Scientist: The starting design is an 82-residue minibinder against a putative transcriptional regulator from Sulfolobaceae.

The target is: MEDIVRLNEIDQDVLLALLNKDKLGIRELEEEIKKVSKQRSPNAISKSVDKLLKIGLVNEEKEEKPPRGKRLIYLTDKGKEVARHLKSIYDLIGKSE

The binder is: SLPNEMGRLMEKKARQLRGANGSKAKLTRIVREAVADAMAMAKKSKASEKEQDQAISNFIDGLYNATKAAIEEAKLRRKLAQ

This is the structural model for those sequences.
């Protein structure tokens, strides 16, 4: 069941990245997550985004730039609440020196 | 019920957080595992989507409080040892 635990950690990484920067594509998510956590594959991030879409924590829109728009992922209001709470815990830990 | 199961999970995680003795690495690992466990628990339950959302939200609020308490306990312990 290692995939379940790993996907849940990736879900949290995605949520926190989107809290820091509004509306990111998969490649931008990969870059932001690497800054604060570790390198995640684009496929793993895409699977996490699909899961978060299904449960209503994120939404998507298409970028209008040619030649073809990419998926831009952003937090729903519910996703913002979850992400803010998670950030509060991790900030609390980060200050606990 | 889902709320009761979440309560038992929280009790377990609160004990683990206190046992971390303020270690940032341990606290972080325990929080990640706790959130993953709560989401898995809610996903496996027969509770409605609304009930699952409420249970997860309540769990994360409790996790914040338990983490804060564990950090403050560790700080007081270190201060008394000085």
């Amino acid at each position: 069941m290692e995939d379940i635990v790993r996907l849940n950690e990736i879900d949290q990484d995605v949520l926190l990245a989107l809290l820091n920067k509004d509306k990111l594509g998969i490649r931008e998510l990969e870059e932001e997550i690497k800054k604060v956590s570790k390198q995640r594959s684009p496929n793993a991030i895409s699977k996490s985004v699909d899961k978060l879409l299904k449960i209503g924590l994120v939404n998507e829109e298409k970028e209008e730039k040619p030649p073809r728009g990419k998926r831009l992922i952003y937090l729903t209001d519910k996703g913002k609440e979850v992400a803010r709470h998670l950030k509060s815990i991790y900030d609390l830990i980060g200050k606990s020196e | 019920s889902l709320p009761n199961e979440m309560g038992r999970l929280m009790e377990k995680k609160a004990r683990q957080l206190r046992g971390a003795n303020g270690s940032k690495a341990k606290l972080t690992r325990i929080v990640r595992e706790a959130v993953a466990d709560a989401m898995a628990m809610a996903k496996k339950s027969k509770a409605s989507e609304k009930e699952q959302d409420q249970a997860i939200s309540n769990f994360i609020d409790g996790l914040y409080n338990a983490t804060k308490a564990a950090i403050e306990e560790a700080k007081l312990r270190r201060k008394l040892a000085q």

How does it sit?

Colleague: Its second and third helices lie against a mostly helical surface. Binder V31, L63, Y64 and T67 gather around target I89, while binder V35 meets target L86. All structures here, and all verdicts on binding, are computed rather than measured.

Scientist: Binder R32 rests against target E9. Would the R32N variant outcompete the parent sequence?

Colleague: Plausibly not; they are predicted to be evenly matched. Asparagine contacts target L7 and Q12 and hydrogen-bonds to Y90, perhaps a fair exchange for E9. The parent sequence stays, since only improvements are carried forward.

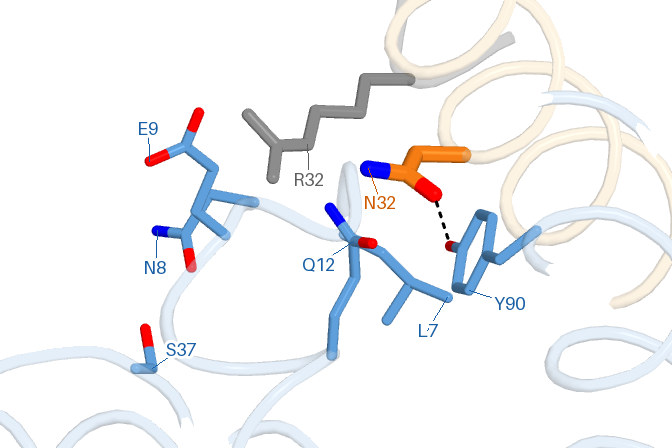
R32N near target L7, E9, Q12 and Y90, with the old side chain gray, the new one orange and target residues blue. Dashes in these pictures mark polar contacts in a single prediction; the text follows the consensus of the predictions, so the two can differ.

Scientist: Binder A40 has no consistent target contact. How would A40E change engagement?

Colleague: Predicted engagement is unchanged. Glutamate only grazes target V5. Binder M39 and K43 pick up target L7 and V5 respectively, apparently to little effect.

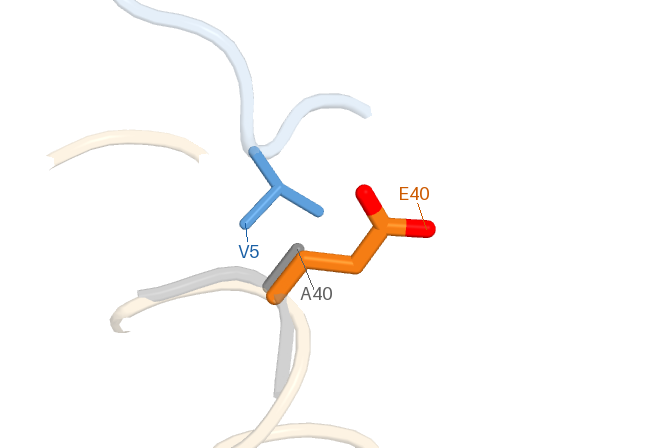
A40E near target V5, with the old binder laid onto the new pose.

Scientist: Binder Y64 lies across target S88, I89 and L92. Should Y64N be avoided?

Colleague: Not necessarily; it's predicted to be neutral. Asparagine keeps target I89 and hydrogen-bonds to S88, which may offset losing the ring's contact with L92.

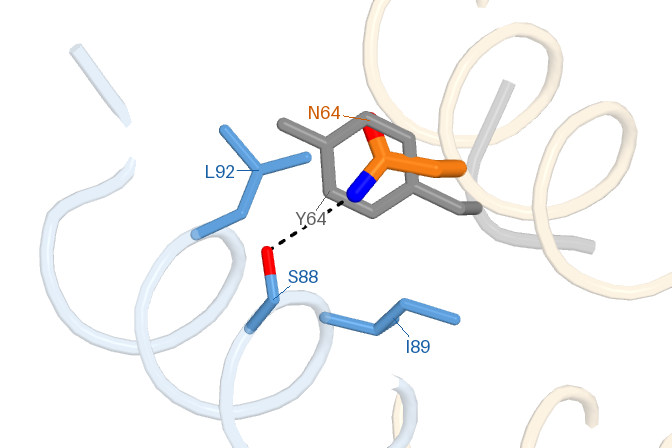
Y64N beside target S88, I89 and L92.

Scientist: Binder R78, late in helix 3, just brushes target E97. How would you classify binding after R78E?

Colleague: Unchanged, by prediction. Glutamate finds no lasting partner, so this position seems too peripheral for charge reversal to matter.

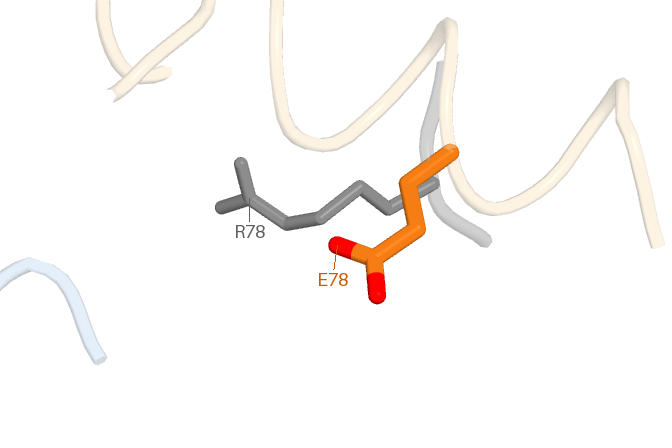
R78E with the old binder laid onto the new pose and no target residue close enough to draw.

Scientist: How would you rate R78K, at that same glancing contact with target E97?

Colleague: Most likely neutral, the predictions say. Lysine keeps the charge but makes no steady contact either.

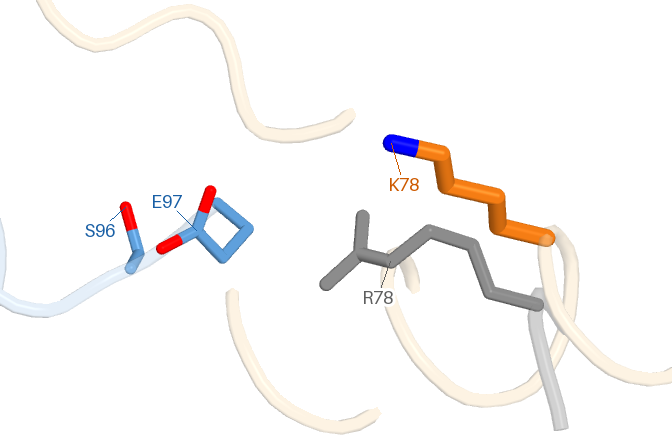
R78K near target S96 and E97.

Scientist: Binder D53, in helix 3, forms a salt bridge with target K78. Does binding survive D53K intact?

Colleague: Yes, it is expected to. The bridge disappears and the two lysines scarcely meet, suggesting that this charge pair contributes little.

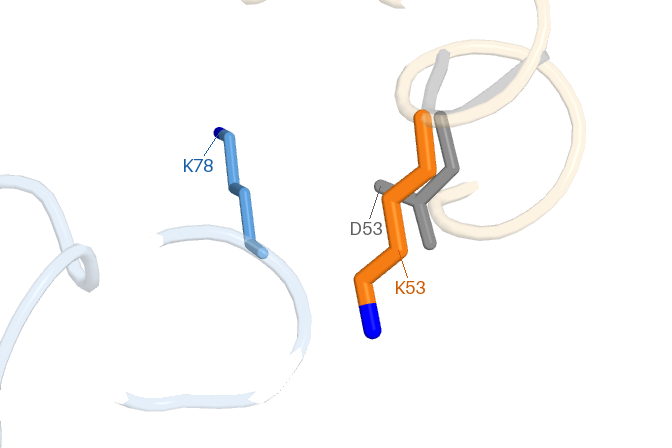
D53K near target K78, with the old binder laid onto the new pose.

Scientist: Binder D61 hydrogen-bonds to target H85. Would D61L outcompete the parent sequence?

Colleague: Plausibly not; the prediction is a tie. Leucine loses the bond and adds no stable contact, so that bond appears dispensable.

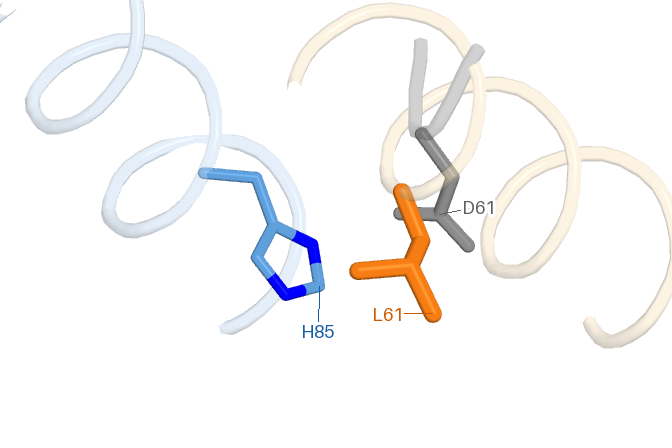
D61L near target H85.

Scientist: Binder T67 nestles among target I89, L92 and I93. How would T67Y change engagement?

Colleague: It greatly weakens predicted engagement. No reliable bound arrangement emerges, so there are no new contacts to interpret. The likely trouble is that tyrosine cannot fit where the much smaller threonine sits.

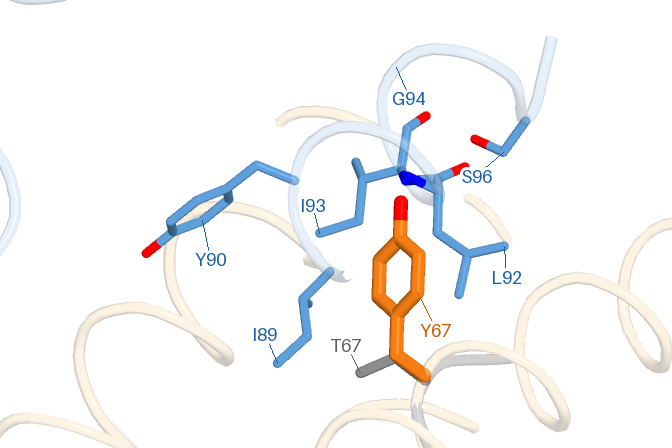
T67Y laid onto the earlier design's pose, near target I89, L92 and I93.

Scientist: Next door, binder K68 leans on target L92. Should K68Y be avoided?

Colleague: Not necessarily; computed binding holds level. Tyrosine also contacts target L92, so the ring probably just substitutes for lysine's hydrocarbon stem.

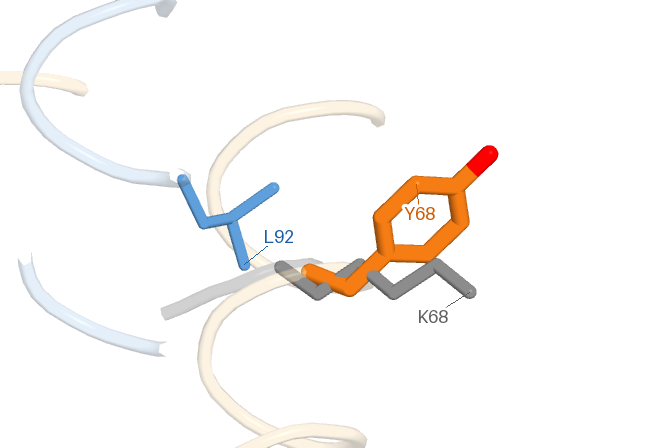
K68Y beside target L92.

Scientist: Back to binder R32, against target E9. Is binding increased, decreased or unchanged by R32A?

Colleague: Unchanged, as modelled. Alanine touches target Q12 instead. As with asparagine, the long, charged side chain seems unnecessary.

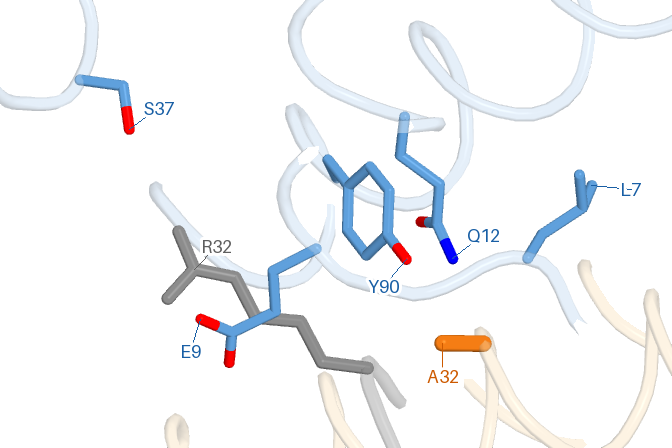
R32A near target L7, E9, Q12 and Y90.

Scientist: Binder M39, in helix 2, makes only faint contact with target I55. How would you rate M39F?

Colleague: Beneficial, by a large predicted margin. Phenylalanine settles against target L7, I55 and L57; its broad, rigid ring probably covers this hydrophobic patch better than flexible methionine. Elsewhere, binder R32 gains contacts with target Q12 and Y90, and binder D37 forms a salt bridge with target R6. This variant becomes the parent sequence.

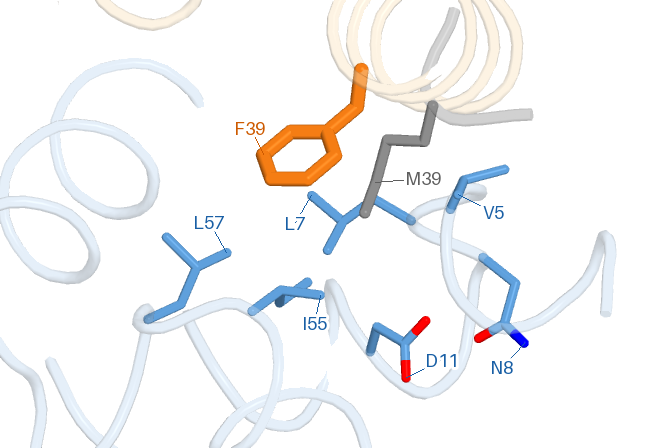
M39F among target L7, I55 and L57.

Scientist: Binder R32 now forms salt bridges with target E9 and D13 and touches Q12 and Y90. Does binding survive R32H intact?

Colleague: Yes, in the predictions, though without improving. Histidine loses both bridges, but still touches target E9, keeps a backbone hydrogen bond to Q12 and adds a hydrogen bond to Y90. Again the charge seems optional.

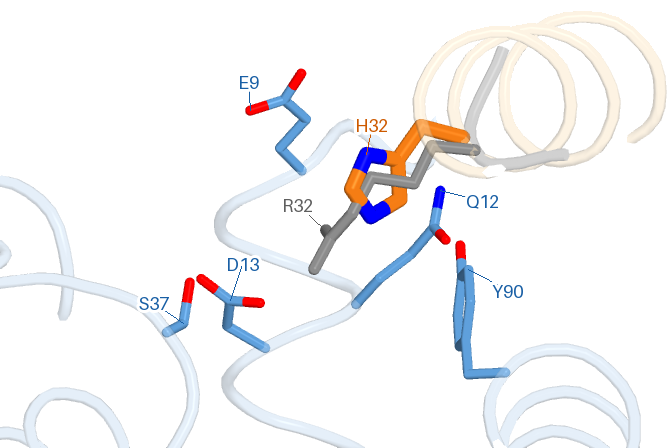
R32H near target E9, Q12, D13 and Y90.

Scientist: Binder R78 still only skims target E97. Would R78K outcompete this parent sequence?

Colleague: Plausibly not; their modelled binding is about equal. Lysine again has no steady partner, and an added contact between binder K24 and target E97 brings no evident benefit.

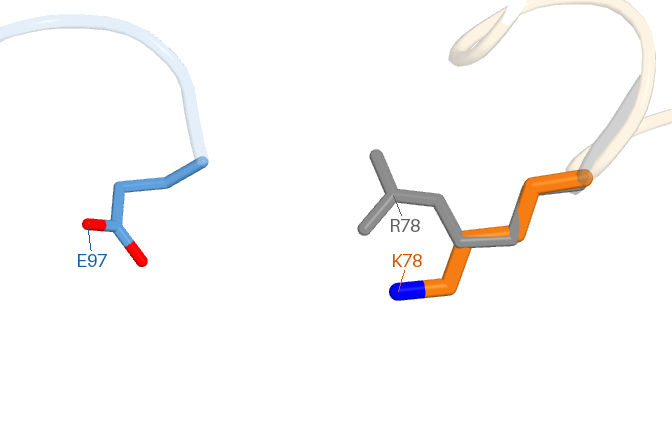
R78K near target E97.

Scientist: Binder V35, a turn from F39, sits against target Q12 and L86. What would V35S do to engagement?

Colleague: It is predicted to weaken it sharply. Serine hardly reaches either residue. Binder R32 also loses its backbone bond to target Q12, and binder K44 its contact with target V5. A small polar group probably cannot replace valine's nonpolar packing, so valine stays.

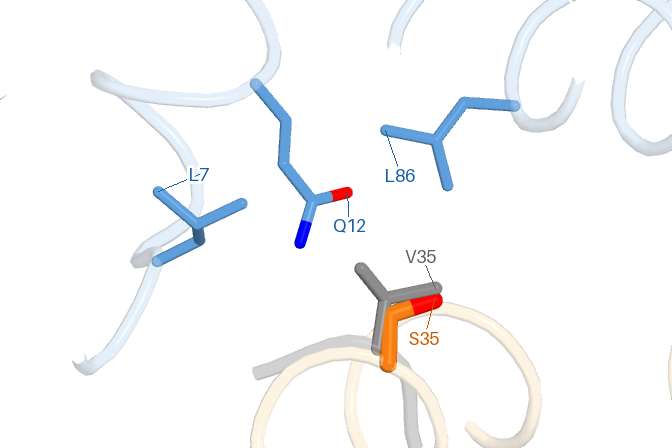
V35S near target L7, Q12 and L86.

Scientist: Binder A40 now touches target R6 and shares a backbone hydrogen bond with target V5. Should A40E be avoided here?

Colleague: No, it boosts predicted binding and joins M39F in the parent sequence. Glutamate forms a salt bridge with target R6. The same change is neutral in the starting design, so F39 may seat this target loop where the charges can pair.

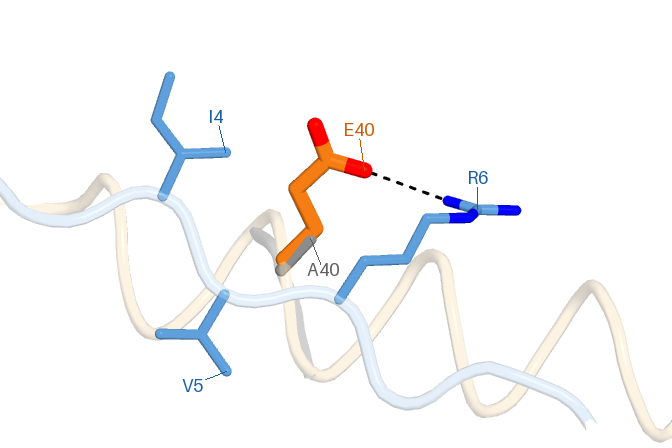
A40E beside target I4, V5 and R6.

Scientist: Binder I60, in helix 3, contacts target H85. How would you classify binding after I60L?

Colleague: Increased, by prediction, so it is kept. Leucine reaches both target V82 and H85, and binder V31 gains target I93, although binder R32 sheds some contacts. Moving the side chain's branch farther from the backbone may let the helices fit more snugly.

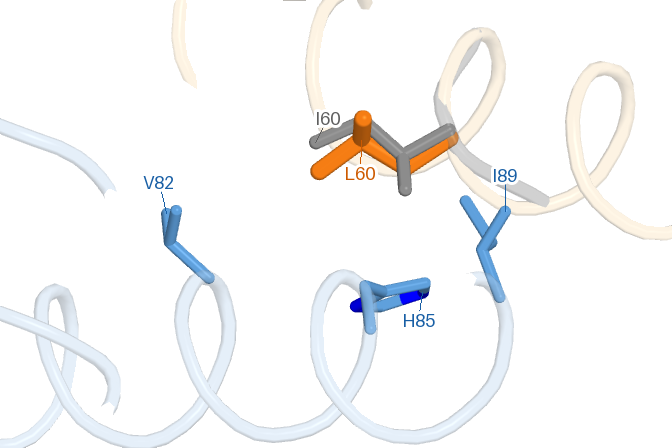
I60L near target V82, H85 and I89.

Scientist: Which design comes out best overall?

Colleague: M39F+A40E+I60L, which has a confidently modelled interface and is predicted to bind far better than the start.

Its sequence is: SLPNEMGRLMEKKARQLRGANGSKAKLTRIVREAVADAFEMAKKSKASEKEQDQAISNFLDGLYNATKAAIEEAKLRRKLAQ

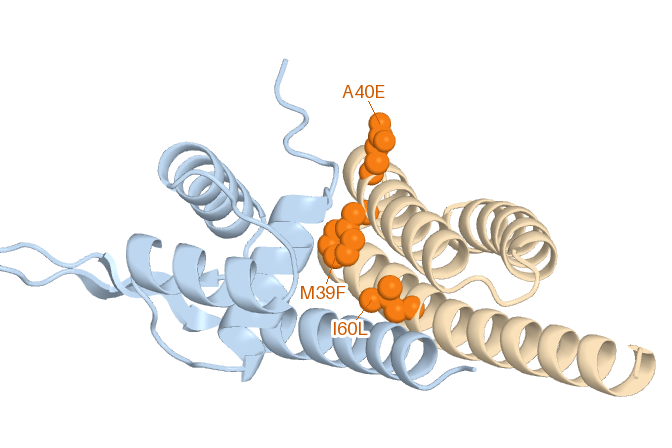
The whole final complex, with the target pale blue, the binder pale orange and the side chains of M39F+A40E+I60L as orange spheres.

Scientist: So what does this target want from a binder?

Colleague: The predictions favor well-fitted nonpolar side chains: an aromatic ring at binder position 39 against target L7 and L57, valine at 35 against target L86, and leucine at 60 against target V82 and H85. With binder F39 present, they also favor glutamate at 40 to pair with target R6.

They disfavor serine at binder position 35 and bulky tyrosine at 67, where compact threonine fits against target L92 and I93. Binder positions 32, 53, 61, 64, 68 and 78 tolerate the individual changes tried, so a modelled contact alone does not show that a residue is needed.